# Mutating a minibinder against a VOC domain-containing protein

The target was a VOC domain-containing protein from Sordariomycetes.

Target sequence: MSSFAIVKDIDHLVLTCHDVQATIAWYTKYLGMKHEPFGPESSPRHALKFGTHKINLHQRGNEFEPKARTALPGTTDLCFILEEGTDLQELITEFEKEGIKVLEGGGVVARTGAMGGIKSIYVRDPDGNLIELSYYTS

Starting binder sequence: GSFSLGANGKLTPEERREMLEMAYQDFRAMYEELKANGTSQEIKSLIEMLEATIKYHPTKELKELLEEAKELYKSR

Modelled complex:
Amino acid sequence: MSSFAIVKDIDHLVLTCHDVQATIAWYTKYLGMKHEPFGPESSPRHALKFGTHKINLHQRGNEFEPKARTALPGTTDLCFILEEGTDLQELITEFEKEGIKVLEGGGVVARTGAMGGIKSIYVRDPDGNLIELSYYTS
Amino acid sequence: GSFSLGANGKLTPEERREMLEMAYQDFRAMYEELKANGTSQEIKSLIEMLEATIKYHPTKELKELLEEAKELYKSR
């Protein structure tokens, strides 16, 4: 029995934000994403672009419809793969300088990603979403 | 609500007040659910979420709820 369809890739995700501007500022400043406004001028929308993907941002209380039934700020857990050569210890130091707490005791942890083992750090974004920043181990 | 976000995603002062009230109500609902049925780890996660949000939105109401969540965590 074959599948009705074969999924090729994830194109985008949605984050519901307490404050879309705070989210834009955070992801552009710390994670190098690019803010992309889109949609009609009468109802502008906002996205964060990175690699071949984007994150569409919904303002809590003014979300674009249709949406996830229980989409609330802080309910998302995402893992991003960092650019090759990123030093996680340096990243910890830089986040701490900015007053951003690195979770899991402030250190690098080992996890399993989609293609094998990864090393990760964890932070919370402005809405409290769990953000894992990782690279694959050889 | 009727948030009118511009090309830069900024909220007006009135919209910001509404956003803060909504954030508090969302966190209050999470707290009440976890008080009834939550694990210690779920309560710890709520504390981390509140701390992260308060860094950018340091209202009295959110700070008070954070203290309630910390007390709940200690009781488990």
């Amino acid at each position: 029995m074959s599948s009705f369809a074969i999924v090729k890739d994830i194109d985008h995700l949605v984050l519901t934000c307490h404050d879309v501007q705070a989210t834009i500022a955070w992801y552009t400043k710390y994670l190098g994403m690019k803010h992309e406004p889109f949609g009609p001028e009468s109802s502008p929308r906002h996205a964060l672009k990175f690699g071949t993907h984007k994150i569409n941002l919904h303002q809590r209380g003014n979300e674009f419809e249709p949406k996830a039934r229980t989409a609330l700020p802080g309910t998302t857990d995402l893992c991003f793969i960092l650019e090759e050569g990123t030093d996680l210890q340096e990243l910890i130091t830089e986040f701490e300088k900015e007053g951003i707490k690195v979770l899991e005791g402030g250190g690098v942890v080992a996890r399993t990603g989609a293609m094998g083992g990864i090393k990760s750090i964890y932070v919370r974004d402005p809405d409290g979403n769990l953000i894992e920043l990782s690279y694959y181990t050889s | 609500g009727s948030f009118s976000l511009g090309a830069n995603g900024k909220l007006t002062p009135e919209e910001r007040r509404e956003m803060l009230e909504m954030a508090y109500q969302d966190f209050r609902a999470m707290y009440e659910e976890l008080k009834a049925n939550g694990t210690s780890q779920e309560i710890k996660s709520l504390i981390e979420m509140l701390e992260a949000t308060i860094k950018y939105h340091p209202t009295k109401e959110l700070k008070e709820l954070l203290e309630e969540a910390k007390e709940l965590y200690k009781s488990r």

All structures and binding effects described here were predicted by computation, and none was measured.

## Glutamate in place of Met22

With glutamate in place of its Met22, the binder ranked far worse than the starting design, which remained the parent sequence. Methionine had rested against target Arg60 and Gly61. The variant could not be placed reliably, leaving glutamate's contacts unknown.

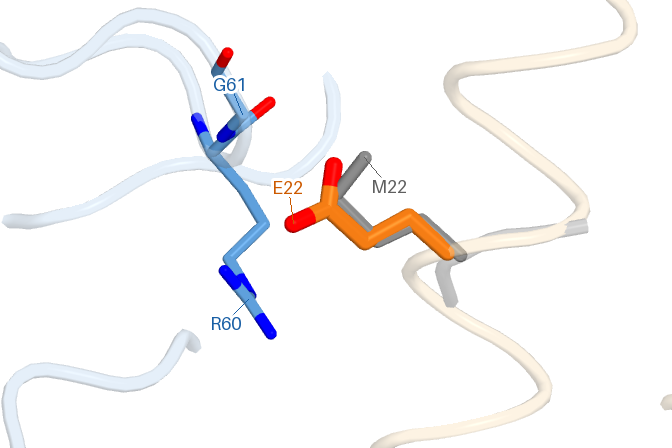
Glutamate (new, orange) in place of binder Met22 (old, gray), overlaid on the parent's pose beside target Arg60 and Gly61 (blue). The close-ups each come from a single predicted structure, whose polar contacts are dashed; the text goes by what most predictions agree on, which may be fewer bonds.

## Glutamate in place of Phe3

The Glu3 variant ranked worse and gave no dependable complex. In the binder's opening loop, Phe3 had contacted target Gln59 and Asn62, with a backbone hydrogen bond to the latter. A carboxylate probably substituted poorly for the broad ring.

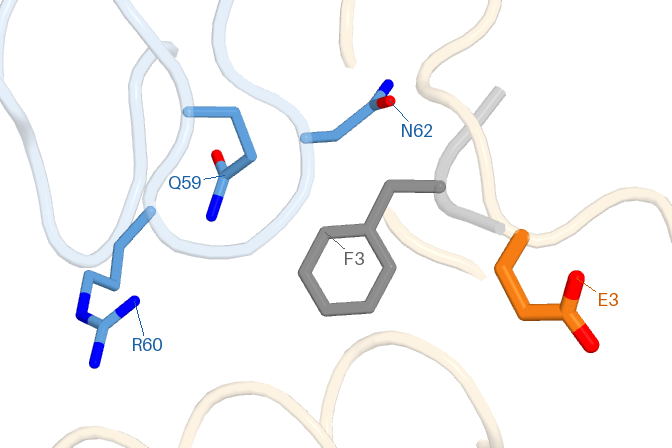
Glutamate in place of Phe3, with target Gln59, Arg60 and Asn62.

## Histidine in place of Met19, serine in place of Phe27

Together these mutations ranked far worse, and the binder's placement became uncertain. Both original residues had leaned on target His18 from the binder's first helix, with Met19 also reaching target Asp19. Losing nonpolar cover may have hurt, although neither mutation was tested alone.

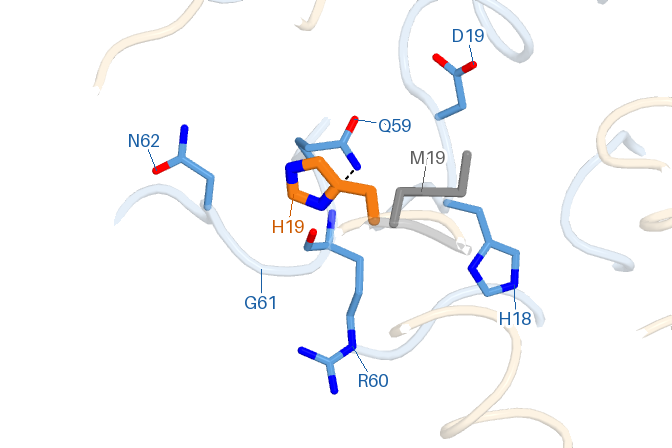
Histidine in place of Met19, with target residues including His18 and Asp19.

## Glutamine in place of Thr53

Glutamine here ranked worse. Thr53, in the binder's second helix, had hydrogen-bonded to the backbone of target Pro126. A longer side chain might have overshot that partner, but no trustworthy structure emerged to show it.

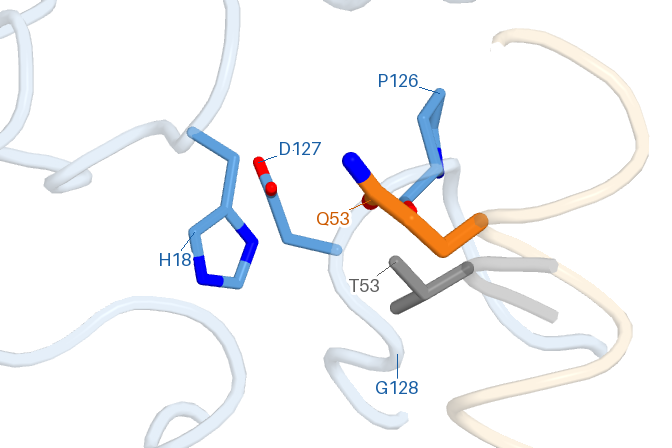
Glutamine in place of Thr53, with target His18, Pro126, Asp127 and Gly128.

## Methionine in place of Ala23

The Met23 variant ranked far better and became the parent sequence. Like alanine, methionine touched target His18 from the first helix, and its longer, flexible side chain plausibly covered the ring more fully. Hydrogen bonds appeared from binder Asp26 to target His18 and from the binder's Asn8 backbone to target Gln21, while one between binder Gly6 and target His46 disappeared.

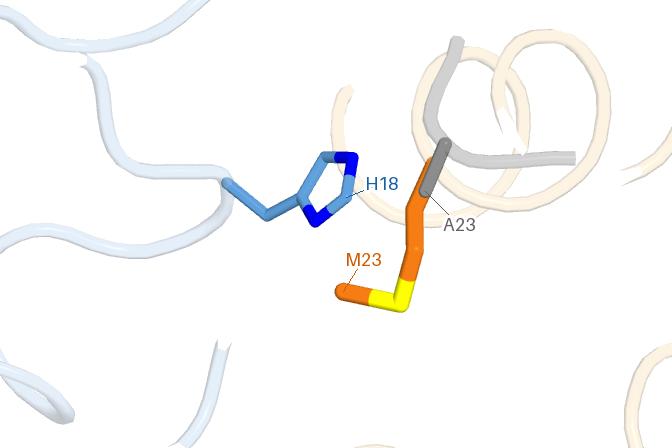
Methionine in place of Ala23, with target His18.

## Glutamate in place of Met22, alongside Met23

On the new parent sequence, Glu22 ranked worse. It formed a salt bridge with target Arg60 but left target Gly61, which binder Phe3 now touched. The charge pair apparently did not repay the loss of methionine's nonpolar surface.

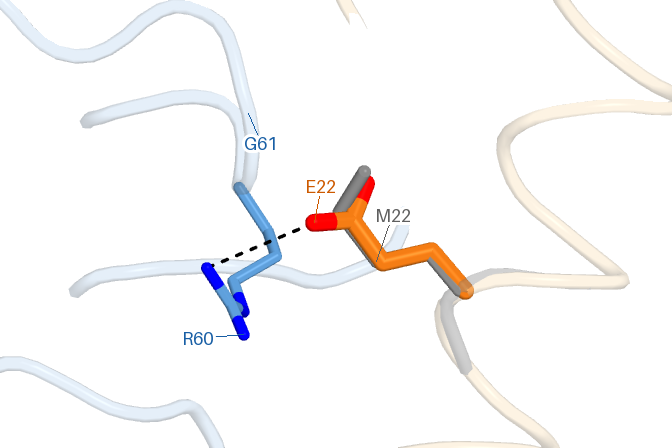
Glutamate in place of Met22, with target Arg60 and Gly61.

## Glutamine in place of Phe27, leucine in place of Tyr56

This pair ranked far worse. Binder Gln27 only grazed target His18, while Leu56 kept tyrosine's contact with target Pro126 but lost the packing and hydrogen bond with target Trp26. Other contacts vanished too, including binder Arg16's salt bridge to target Asp19. Either missing aromatic ring could have been responsible.

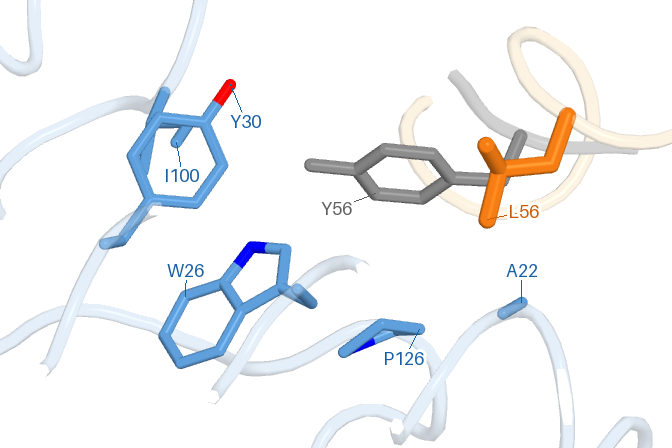
Leucine in place of Tyr56, with target residues including Trp26 and Pro126.

## Glutamine in place of Ser45, methionine in place of Tyr56

The variant carrying both ranked far worse and had no reliable placement. Binder Ser45 had merely brushed target Arg124, whereas Tyr56 had engaged target Trp26 and Pro126. Losing tyrosine's ring and hydroxyl therefore seemed the likelier cause, though it was not isolated.

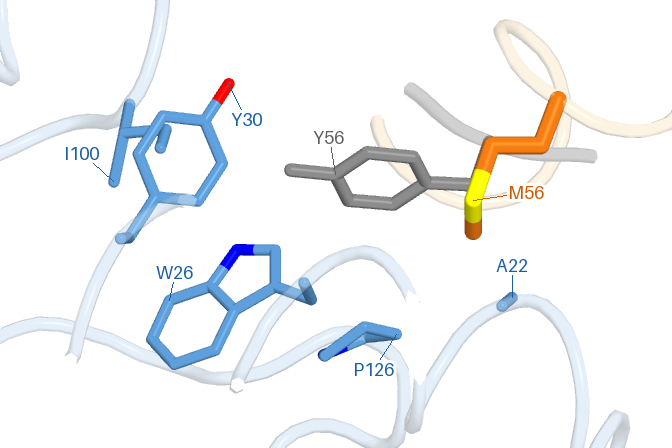
Methionine in place of Tyr56, with target residues including Trp26 and Pro126.

## Asparagine in place of Ser4

Asparagine left the ranking essentially unchanged. Neither residue at this loop position made lasting contact with the target, and binder Asn8's backbone hydrogen bond to target Gln21 disappeared without evident cost.

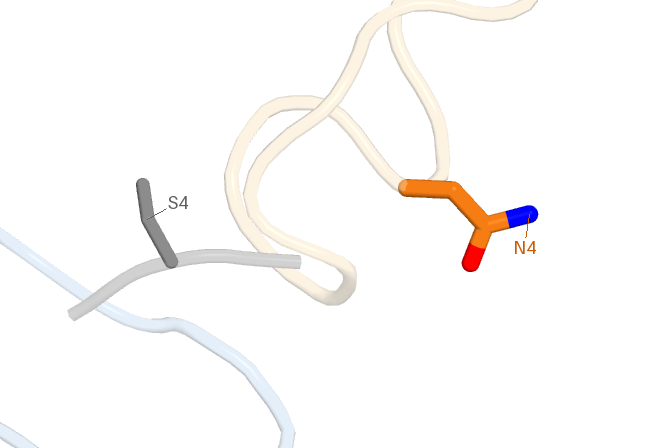
Asparagine in place of Ser4, with the parent overlaid on the variant's pose and no target residue nearby.

## Proline in place of Glu61

The Pro61 variant ranked about level with the parent sequence. This position in the binder's third helix had no persistent target contact before or after. Proline often disrupts helices, but it appeared tolerated here.

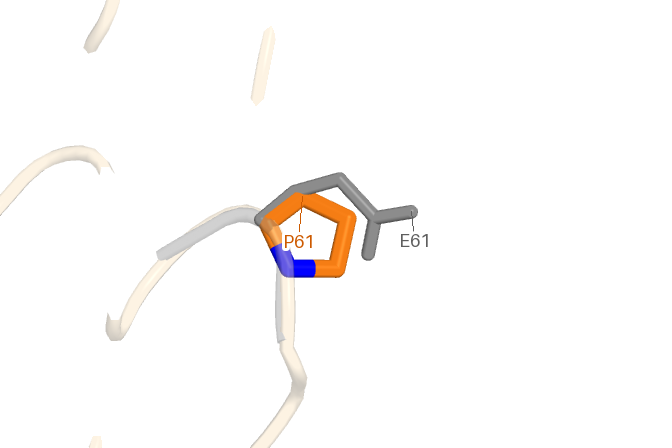
Proline in place of Glu61, with no target residue close enough to draw.

## Phenylalanine in place of Gly6, tryptophan in place of Thr53

These two mutations ranked far worse. In the binder's loop, Phe6 met target Pro44, where glycine had skimmed target His46. Binder Trp53 kept the hydrogen bond to target Pro126 and spread across that residue and target His18, Asp19, Ala22 and Asp127. However, the binder shifted, losing contacts with target Gln21 and Leu103 and the salt bridge to Asp19. The added bulk probably gained local contact at the expense of overall fit.

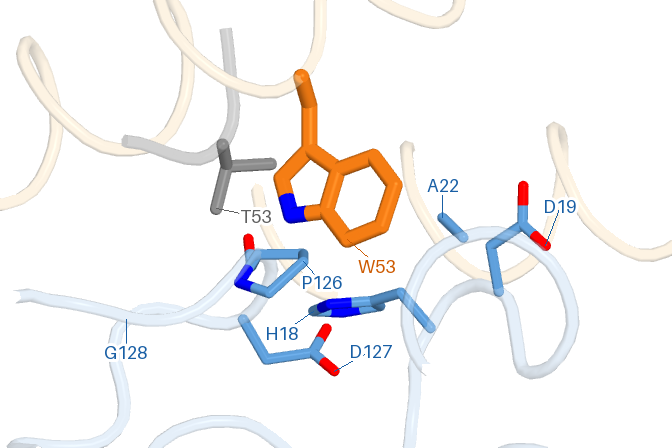
Tryptophan in place of Thr53, with target residues including His18, Asp19 and Pro126.

## Serine in place of Thr53, leucine in place of Lys55

This combination ranked better, and both mutations joined Met23 in the parent sequence. Binder Ser53 preserved the hydrogen bond to target Pro126. Lys55 had touched target Gly99 and bonded to the backbone of target Glu98, whereas leucine settled against target Ile100, a natural hydrophobic partner.

The binder's loop also adjusted: Gly6 regained its bond to target His46, Asn8 switched from target Gln21 to His35, and Lys10 met target Gln21. The gain could not be assigned to either mutation alone.

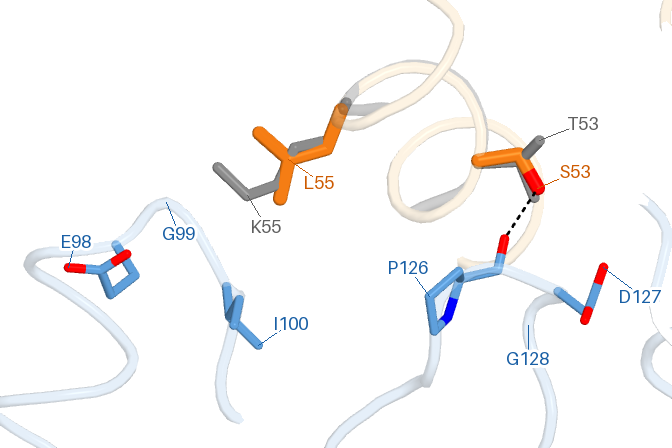
Serine in place of Thr53 and leucine in place of Lys55, with target residues including Glu98, Ile100 and Pro126.

## Histidine in place of Glu48, tryptophan in place of Glu51

Replacing both glutamates ranked worse. In the binder's second helix, His48 kept target Leu103 and reached Lys101 but gave up target Arg124, while Trp51 made only glancing contacts. Histidine could not supply the negative charge that had paired with the arginine, which may explain the decline.

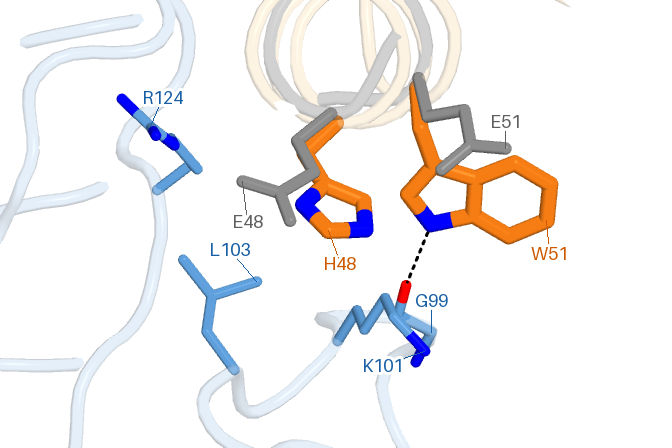
Histidine in place of Glu48 and tryptophan in place of Glu51, with target Gly99, Lys101, Leu103 and Arg124.

## Glutamate in place of Met22, alongside Met23, Ser53 and Leu55

Glu22 ranked worse in this background too. It again gained a salt bridge to target Arg60 and lost target Gly61, reinforcing the inference that covering both mattered more than matching charge.

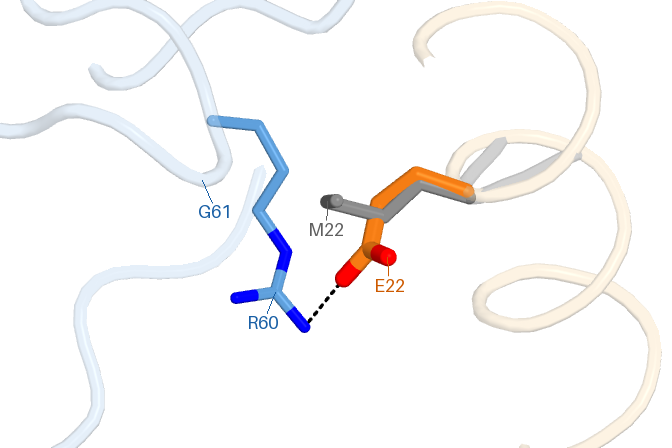
Glutamate in place of Met22, with target Arg60 and Gly61.

## Asparagine in place of Ser4, alongside Met23, Ser53 and Leu55

The Asn4 variant ranked about the same. Serine's faint contact with target Pro44 disappeared, as did binder Asn8's bond to target His35, while binder Leu5 gained target Val20. The loop seemed able to trade minor contacts cheaply.

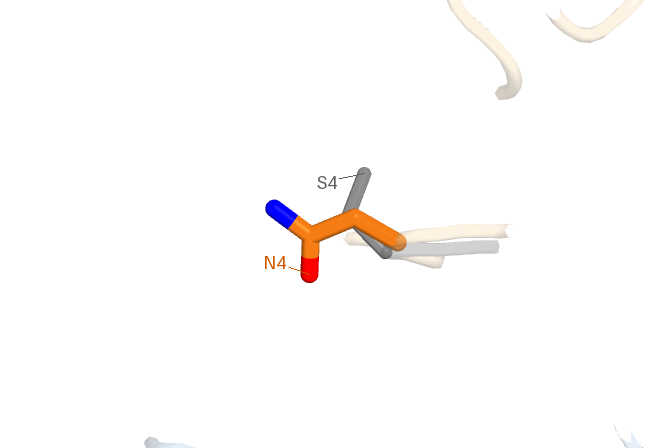
Asparagine in place of Ser4, with no target residue nearby.

## Leucine in place of Ser53

Leucine at this position ranked far worse. Lacking a hydroxyl, it lost the bond to target Pro126 and lay against target Asp127. Hydrogen bonds to target His35 and Asp19 went too, along with binder Glu48's packing against target Arg124. Taken with the glutamine and tryptophan variants, this suggested a site suited to a small hydrogen-bond donor.

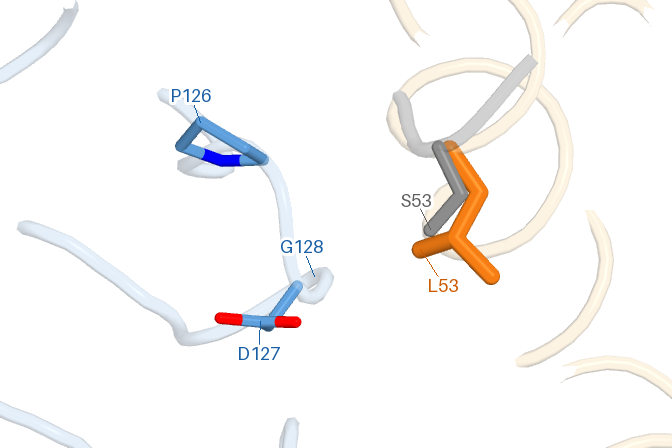
Leucine in place of Ser53, with target Pro126, Asp127 and Gly128.

## Tyrosine in place of Asp26

The Tyr26 variant ranked far worse and yielded no credible complex. Binder Asp26 had both hydrogen-bonded to target His18 and formed a salt bridge with target Arg60. A bulky, neutral ring presumably could not do both jobs.

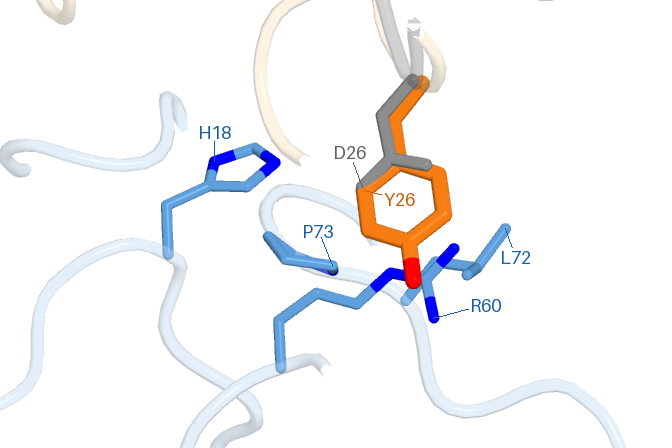
Tyrosine in place of Asp26, overlaid on the parent's pose with target His18, Arg60, Leu72 and Pro73.

## Alanine in place of Phe3, serine in place of Met23

With both side chains shortened, the binder ranked worse. Its Ser23 still touched target His18, but Ala3 lost target Gln59 and Asn62, and neighbouring loop residues released target Gln59, His46 and His35. Phenylalanine may have anchored the loop, although thinner cover over His18 could also have contributed.

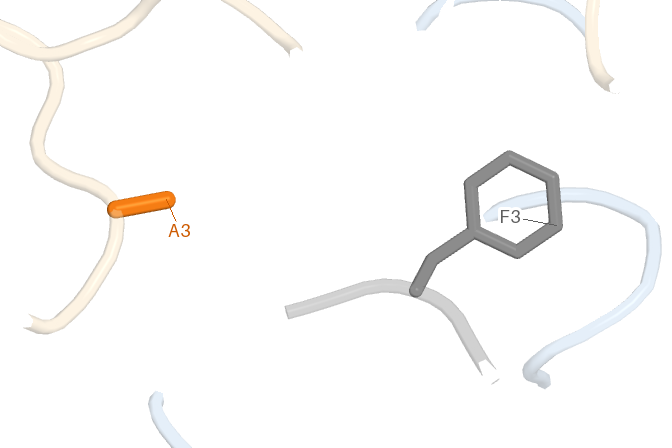
Alanine in place of Phe3, with the parent overlaid on the variant's pose and no target residue nearby.

## Glycine in place of Arg16, glutamine in place of Met30

The ranking hardly moved with this pair, and neither mutation was kept. The binder's first helix lost Arg16's salt bridge to target Asp19 and Met30's light touch on target Pro73. The contacts did not explain why losing a salt bridge cost so little.

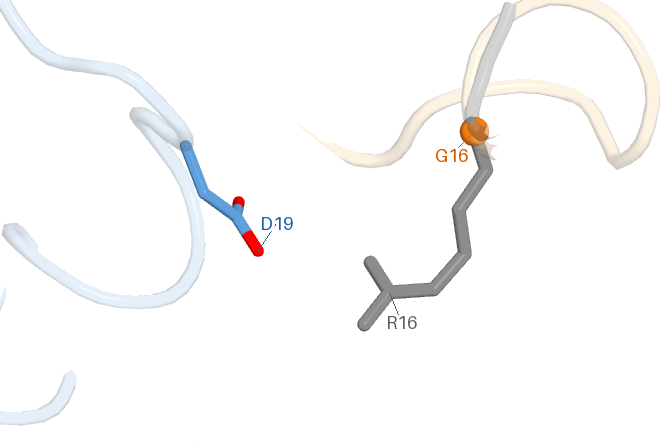
Glycine in place of Arg16, with target Asp19.

## The final design and what the target wanted

The best design carried methionine in place of Ala23, serine in place of Thr53 and leucine in place of Lys55. It ranked far better than the start, with a confidently predicted interface.

Final binder sequence: GSFSLGANGKLTPEERREMLEMMYQDFRAMYEELKANGTSQEIKSLIEMLEASILYHPTKELKELLEEAKELYKSR

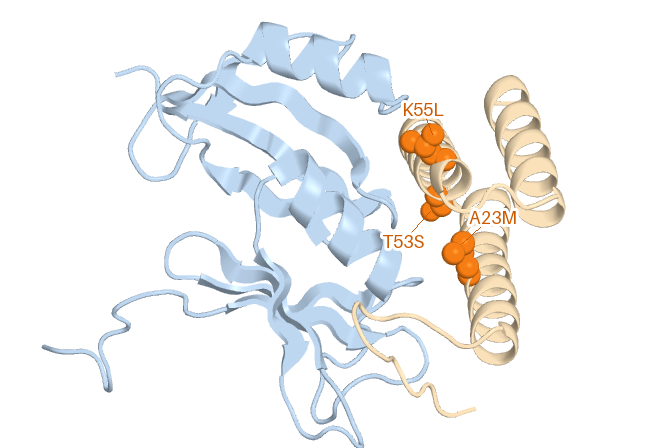
The whole final complex, with the target pale blue, the binder pale orange and side chains differing from the start as orange spheres.

On the binder's first helix, the predictions favored nonpolar cover for target His18, most clearly from Met23 and probably from Met19 and Phe27, which were changed only in pairs. They also favored methionine at position 22 against target Arg60 and Gly61, and aspartate at 26 linking target His18 and Arg60.

On the second helix, they favored a small hydroxyl side chain at 53 for the backbone of target Pro126. Paired mutations gave more tentative support to glutamate at 48 for target Arg124, leucine at 55 for target Ile100 and tyrosine at 56 for target Trp26. In the opening loop, phenylalanine was preferred at 3, beside target Gln59 and Asn62.

Binder positions 4, 16, 30 and 61 tolerated the mutations tried. The predictions argued against glutamate at 3 or 22, larger side chains at 26 or 53, and stripping aromatic rings from the interface.